# Editing a minibinder against a PD(D/E)XK endonuclease domain

A tryptophan on one of the target's helices offers its broad indole ring to an approaching binder, at a site that mixes aromatic and charged side chains. The target is a PD(D/E)XK endonuclease domain-containing protein from Gammaproteobacteria.

Target sequence: MTKAKSQFVGAAGQYYVCYELARRGIHASLTVGNAPAVDIVAAKADGSRSLSIQVKTSRGAYRRQRYGREGCEWDVGAGAIGKHSPTLWYALVDLQKRSGQPPRVFIVPSFWVSEFVLPSFSRKVFFLPATAWELTEARWDRLVACLDGEPESDDFATHWPADRLVRWGVSNA

Starting binder sequence: MTELEFFRDIAEHAMEILRNHPDSPEFRLYVALNIWILAYLLKKDPSPEKERLLEEVIELYDR

Structure prediction before any mutation:
């Protein structure tokens, strides 16, 4: 895929996420440049709270069977590893280009992406099993709750000692 | 499928992977994600059976 075609894929995902936020009354601003490395800053209309969204878009994320289970996967890049925050979220977009069906969007906490990327491959891929779809697909309500002052805690890291995270192959730096 | 059946399905899937691929870093990282999903589900709706299932997965993972 050419660089120009990849640029349009990414833009389509970003615009679609902005569309979904706007119809829910959430201000969304696309960021520019390489720093900070987030695509969207989302805020309540009164500006009282905001959060950051990193958008990752695939023309076709669906995989019939990986690790013995269907799911979706995205190239999230090495920059995602070890970088998370309660106010940083991923919107993982499957454009479903081949079937022509509407995009699917999965709202995923940054901790999942930052800590569970497959580091052994040249491409840094996050695989979301279908068993996680109900927790994540079209869960715009999770972003709304975060903006309403009920951010989801990443306190799961505090329930799991750092040595256990290292044993799982998850970066603790 | 009940919430417990769903939780058990994820746990059994993770344990099957560990039995079949005990030394693969790739499969072990995927299992770690499933352990995190199970921990998330447990926190949102705690029960003793979910705690027992999650502990079984973790014990197998640590062997």
């Amino acid at each position: 895929m050419t660089k120009a075609k990849s640029q349009f894929v990414g833009a389509a995902g970003q615009y679609y996420v902005c569309y979904e936020l706007a119809r829910r009354g959430i201000h969304a601003s696309l960021t520019v440049g390489n720093a900070p490395a987030v695509d969207i800053v989302a805020a309540k209309a009164d500006g009282s709270r905001s959060l950051s969204i990193q958008v990752k878009t695939s023309r076709g994320a669906y995989r019939r069977q990986r690790y013995g289970r269907e799911g979706c996967e995205w190239d999230v890049g090495a920059g995602a590893i070890g970088k998370h925050s309660p106010t940083l979220w991923y919107a993982l977009v499957d454009l479903q280009k081949r079937s022509g069906q509407p995009p699917r969007v999965f709202i995923v906490p940054s901790f999942w992406v930052s800590e569970f990327v497959l580091p052994s491959f040249s491409r840094k891929v996050f695989f979301l099993p279908a068993t996680a779809w109900e927790l994540t697909e079209a869960r715009w309500d999770r972003l709304v709750a975060c903006l309403d002052g009920e951010p989801e805690s990443d306190d799961f890291a505090t329930h799991w000692p750092a040595d256990r995270l290292v044993r799982w192959g998850v970066s603790n730096a | 499928m009940t919430e417990l059946e769903f939780f058990r399905d994820i746990a059994e899937h993770a344990m099957e992977i560990l039995r079949n691929h005990p030394d693969s870093p790739e499969f072990r990282l995927y299992v770690a994600l499933n352990i995190w999903i199970l921990a998330y589900l447990l926190k949102k709706d705690p029960s003793p059976e979910k705690e027992r299932l999650l502990e079984e997965v973790i014990e197998l993972y640590d062997r």

All structures and binding outcomes here were computed, and none was measured.

The binder had 63 residues in three helices. Its helix 2 lay against that tryptophan, W112, and the target's F116 and F126. Helix 1 met the target's R69 and T131, while helix 3 reached its W160, R164, R167 and W168. Each round edited the parent, meaning the best design so far.

## Round 1: A14→V/K43→R

Predicted affinity rose with A14→V/K43→R, and both edits were kept. Position 14, in helix 1, had no stable target contact either way. In helix 2, the lysine's salt bridge to target D155 gave way to arginine packing against target F156. Binder N34 gained a hydrogen bond to target T131, while binder Y40 lost those to target R142 and E152. Neither edit could be credited alone.

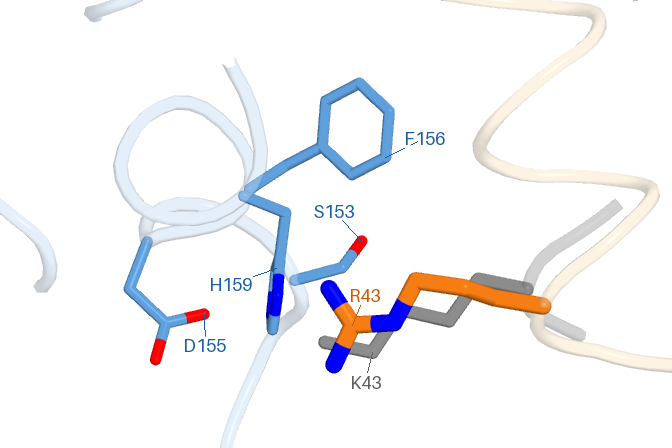
K43→R is shown with the old side chain gray, the new one orange, and target S153, D155, F156 and H159 blue. These views use one predicted model apiece and draw its polar contacts as dashes; the text follows the consensus of the predictions, so the two can differ.

## Round 2: W36→F

W36→F was predicted to be severely damaging. This helix 2 tryptophan had nestled among the target's F111, W112, F116, F156, L165 and W168. Phenylalanine is also aromatic, yet the variant could not be placed reliably. Its differently shaped ring may have fitted those neighbors poorly.

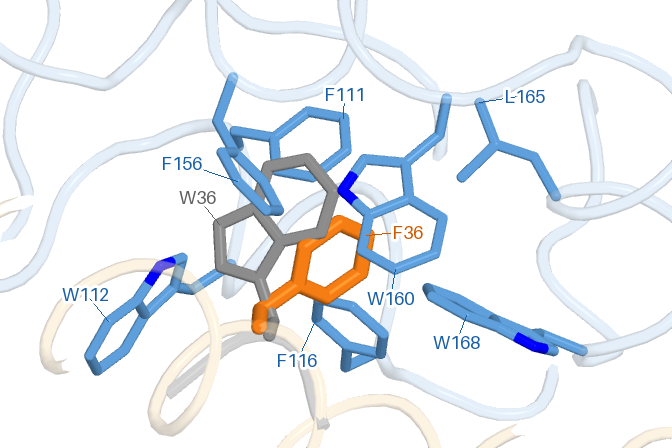
W36→F is overlaid on the parent's pose among target F111, W112, F116, F156 and W168.

## Round 3: N34→V

With N34→V, predicted affinity fell sharply. The helix 2 asparagine had hydrogen-bonded to target T131, and no dependable binding arrangement emerged without it. Valine's side chain cannot hydrogen-bond, and its branching suits helices poorly; either could have contributed.

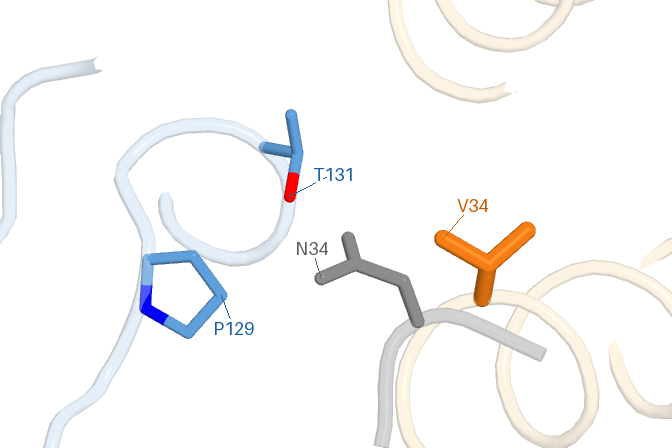
N34→V is superimposed on the parent's pose beside target P129 and T131.

## Round 4: L33→A/N34→D/I58→V

L33→A/N34→D/I58→V made the design far less likely to bind, by the model. Binder L33 had touched the target's W112, F116, F126 and P129, N34 had bonded to its T131, and I58 in helix 3 had leaned on its W160 and R164. The new contacts were uncertain. Reduced hydrophobic bulk and the added negative charge were both plausible causes.

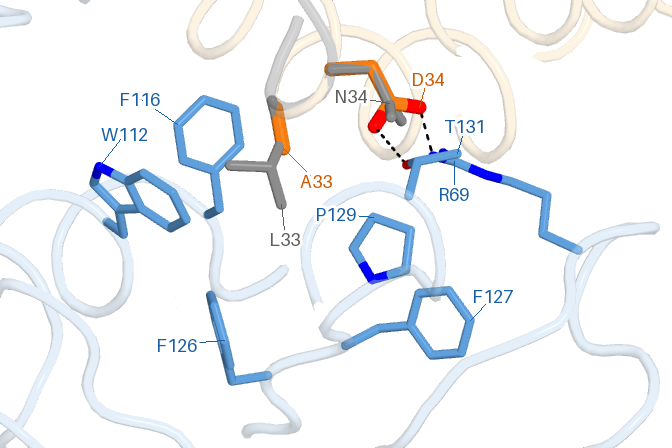
L33→A/N34→D appears with target W112, F116, F126, P129 and T131.

## Round 5: P25→I/Y61→K

The modelled interface deteriorated greatly with P25→I/Y61→K. Position 25, in helix 2, only grazed target L118 in both designs. In helix 3, tyrosine packing against target W168 was exchanged for a lysine hydrogen bond to the backbone of target R167. Binder I58 gained contact with that arginine, but L29 lost the target's F116 and V117, and N34 lost its hydrogen bond. The gains perhaps could not repay the lost packing.

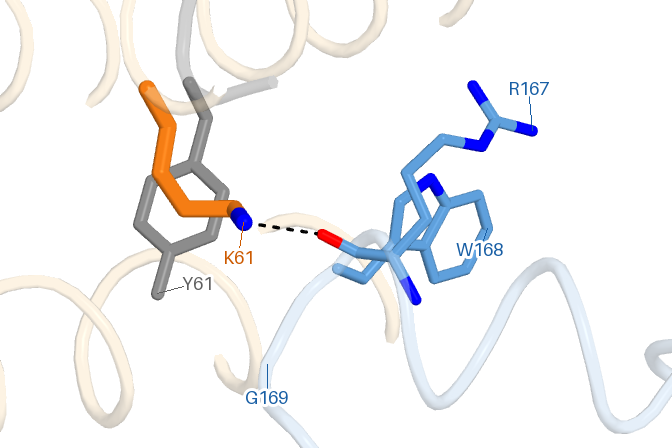
Y61→K is drawn next to target R167, W168 and G169.

## Round 6: L29→Y/L33→P

L29→Y/L33→P was far inferior by the score. In helix 2, L29 had covered the target's F116, V117 and L118, and L33 the adjoining aromatic patch. The variant had no trustworthy placement. Proline lacks the backbone hydrogen a helix needs and may have distorted it, although the bulky tyrosine could also have interfered.

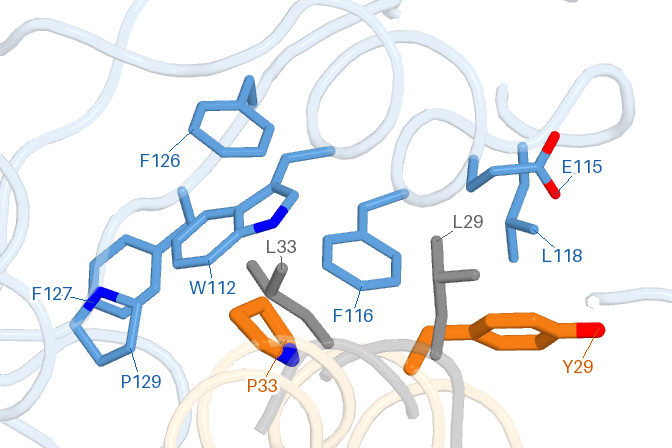
L29→Y/L33→P is shown with target W112, F116, L118 and F126.

## Round 7: D9→E/L33→F

Predicted affinity fell steeply after D9→E/L33→F. Binder D9, in helix 1, had formed a salt bridge with target R69, while L33 had rested against the target's W112, F116, F126 and P129. Where the variant sat was unclear. Both edits preserved charge or hydrophobicity while adding size, suggesting a problem of fit.

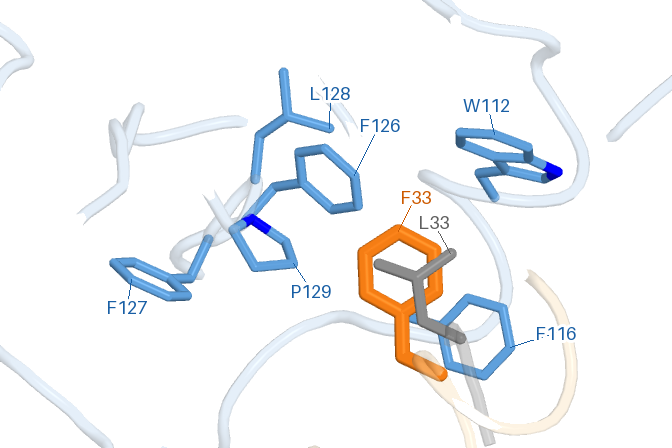
L33→F is pictured with target W112, F116, F126 and P129.

## Round 8: E26→K

By the model, E26→K left binding much less likely. This helix 2 glutamate had made a salt bridge to target R66 and a hydrogen bond to target Y67, also touching the target's L118 and F121. Lysine yielded no convincing complex, possibly because its positive charge repelled the arginine.

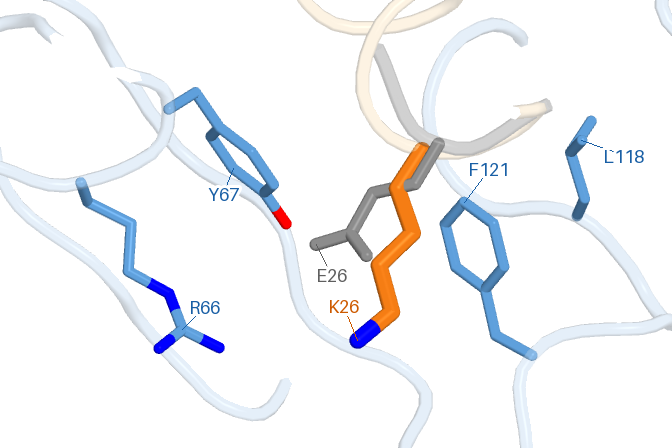
E26→K is shown beside target R66, Y67, L118 and F121.

## Round 9: E26→Y/Y30→L/L41→R

E26→Y/Y30→L/L41→R was predicted to be highly damaging. Along helix 2, it removed the acid paired with target R66, the ring lying against target Y67, F127 and P129, and the leucine touching target L135. Replacement contacts could not be assigned, and any of these losses might have mattered.

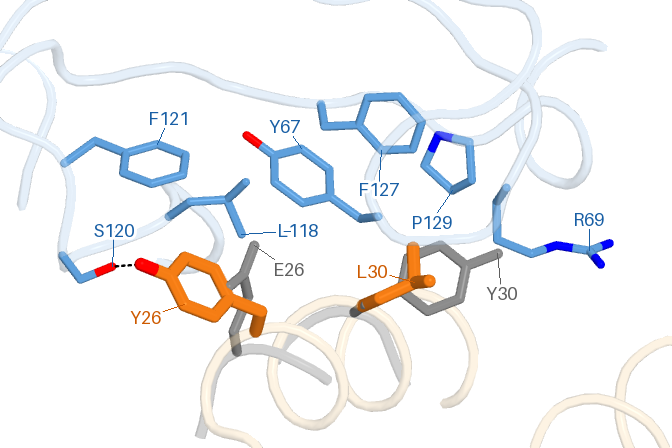
E26→Y/Y30→L appears with target Y67, L118, F121, F127 and P129.

## Round 10: E3→S/F27→L/L29→I

The modelled interface improved with E3→S/F27→L/L29→I, and this variant became the parent. Position 3, in helix 1, made no lasting target contact. In helix 2, L27 retained contact with target Y67, and I29 kept the target's F116 and L118 while trading V117 for P119. Binder D9 gained a backbone hydrogen bond to target R69, and binder W36 reached target V170.

The helix 2 edits stayed hydrophobic and may have refined the fit, though none was tested alone. Binder N34 lost its bond to target T131, so that bond alone probably did not explain round 3.

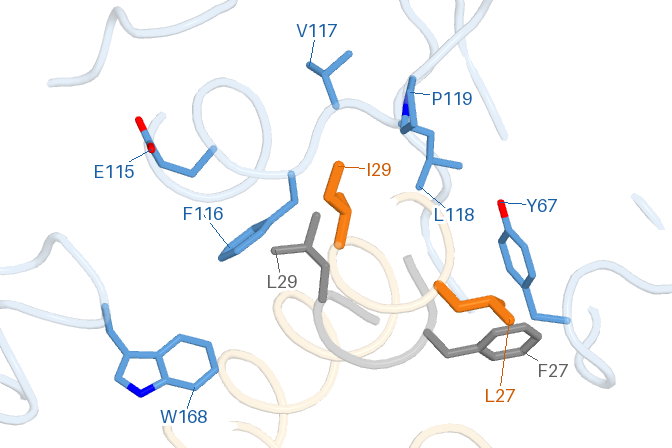
F27→L/L29→I is drawn with target Y67, F116, V117, L118 and P119.

## Round 11: I17→Y/Y30→K/R43→K

Against the new parent, I17→Y/Y30→K/R43→K was greatly inferior by the score. Binder I17, in helix 1, had only brushed target Y67, and R43 had skimmed the target's E152, D154 and D155. Binder Y30 had pressed against target Y67 and F127. No reliable complex emerged; putting a charge beside those rings was a plausible but unproven cause.

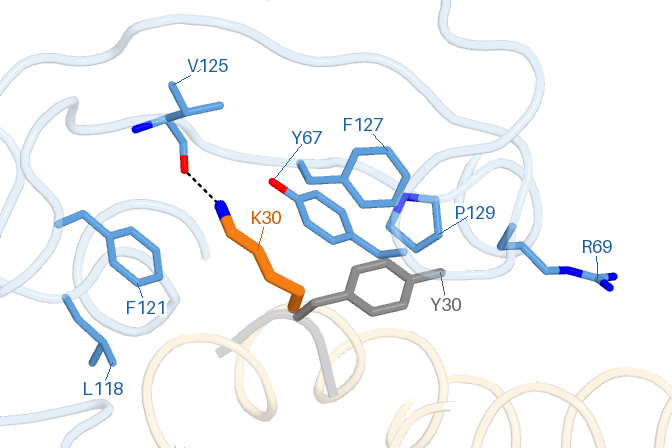
Y30→K is shown with target Y67, R69, F127 and P129.

## Round 12: Y30→N/A39→L/I58→V

Y30→N/A39→L/I58→V brought a large fall in predicted affinity. The ring at binder position 30 was lost again, this time to a small polar group. Binder A39, in helix 2, had contacted target F156 and W160, and I58 had contacted target W160 and R164. The variant's position was unresolved. Repeated setbacks suggested that Y30 mattered, but other edits had always accompanied its replacement.

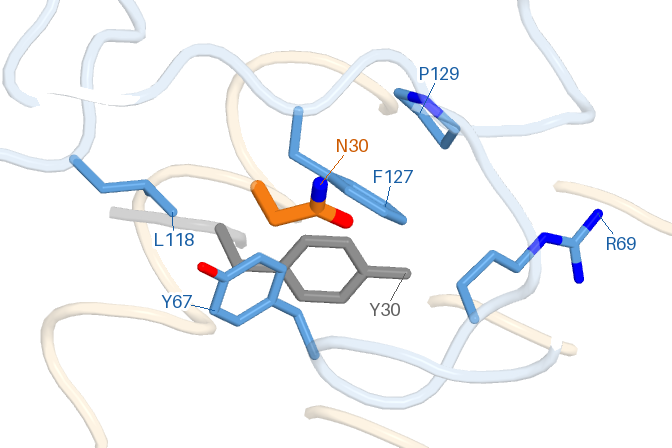
Y30→N is pictured with target Y67, R69, L118, F127 and P129.

## Round 13: E26→V/A32→D

The modelled interface deteriorated with E26→V/A32→D. The binder also sat differently: position 26 left the target's R66, Y67 and P119 for its F156. Position 32, in helix 2, left the target's F116 and W168 to form a salt bridge with its R69, hydrogen-bond to T131 and touch P129. Aspartate may have been ill suited to the original aromatic surroundings, though losing the glutamate could also have prompted the shift.

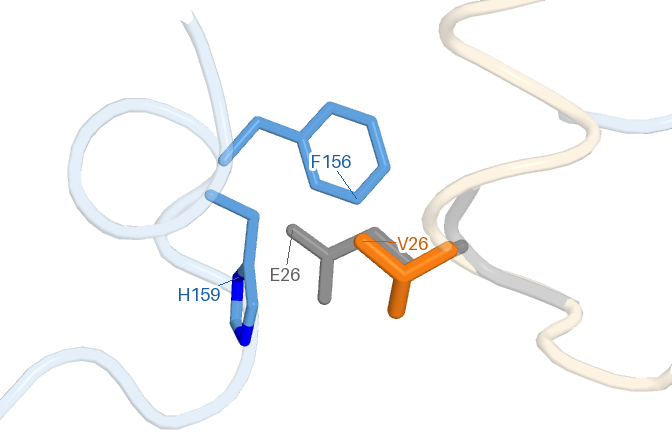
E26→V is shown near target F156 and H159, with the old binder overlaid on the new pose.

## Round 14: W36→A

W36→A was predicted to be advantageous and was carried forward. Alanine still touched the target's W112, F116 and F156, giving up F111, W168 and V170. Binder I35 gained target F156 and binder Y40 gained target R142, while binder A39 and L54 lost their packing against target W160.

Removing the ring may have let helix 2 settle differently. Phenylalanine, tried in an earlier parent, was perhaps too small to replace tryptophan yet too large to permit that settling.

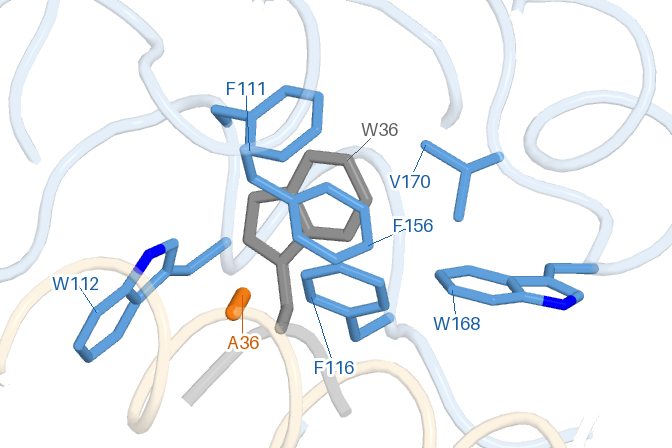
W36→A appears among target F111, W112, F116, F156, W168 and V170.

## Round 15: I29→K

I29→K made binding far less likely, by the model. Isoleucine had lain against the target's F116, L118 and P119. Lysine kept only the proline contact and hydrogen-bonded to the backbone of target E115. Although binder A39 regained target W160 and binder I58 reached target W168, losing hydrophobic cover here apparently cost more.

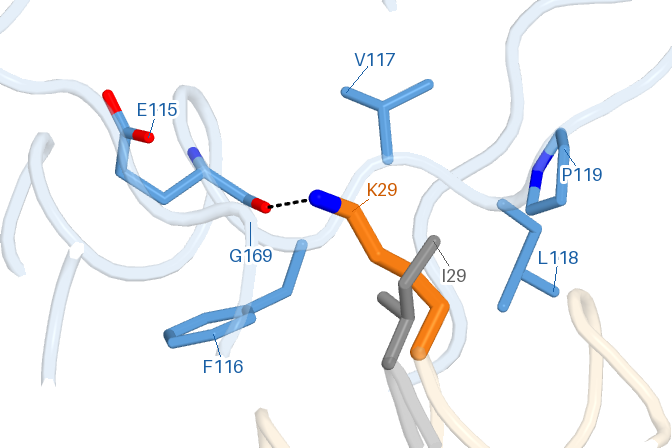
I29→K is drawn beside target E115, F116, L118 and P119.

## Round 16: A39→L

A39→L was predicted to be tolerated, with essentially no change, and the parent was retained. Alanine had lightly touched target F156, while leucine just reached target W160, and binder R43 gained contact with target S153. Position 39 seemed to have room for extra bulk but little use for it.

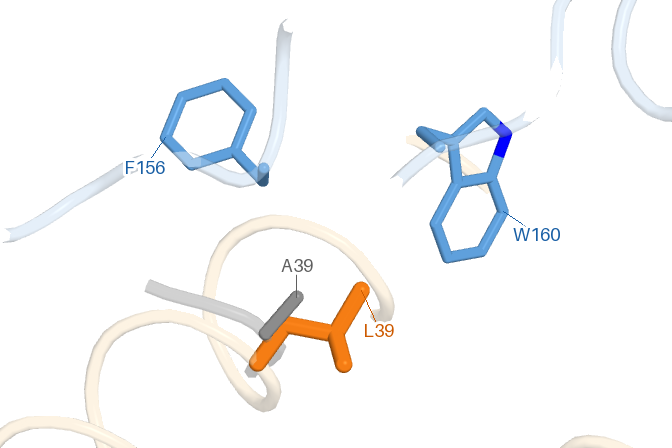
A39→L is shown with target F156 and W160.

## The resulting design

The best design came from round 14 and was far superior to the start by the score, with a confidently predicted interface. It carried E3→S/A14→V/F27→L/L29→I/W36→A/K43→R.

Final binder sequence: MTSLEFFRDIAEHVMEILRNHPDSPELRIYVALNIAILAYLLRKDPSPEKERLLEEVIELYDR

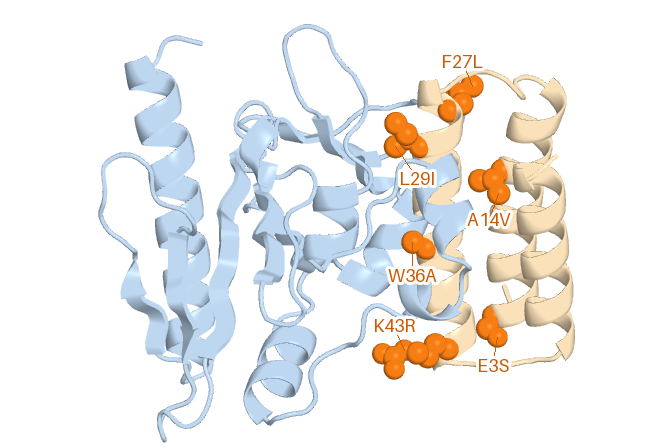
The whole final complex is shown with the target pale blue, the binder pale orange, and side chains that differ from the start as orange spheres.

## What this target wants from a binder

The predictions favored a hydrophobic face on binder helix 2: I29 against the target's F116, L118 and P119, and L33, A36 and I37 around its W112. At position 36, alanine was preferred to tryptophan, while phenylalanine fared badly. The favored designs also kept Y30 against target Y67 and F127, I58 against target W160 and R164, and Y61 against target W168. Evidence for binder positions 30, 33, 58 and 61 came only from combined edits.

Around that face, the predictions favored complementary charges. Binder E26, paired with target R66, had the clearest support. The final model also paired binder D9 with target R69, binder R43 with target D155, and binder D62 with target R164 and R167.

The predictions argued against lysine at binder positions 26 and 29 and valine at 34. Less directly, they disfavored aspartate at 32, removing the rings at 30 or 61, and replacing L33 with alanine, phenylalanine or proline.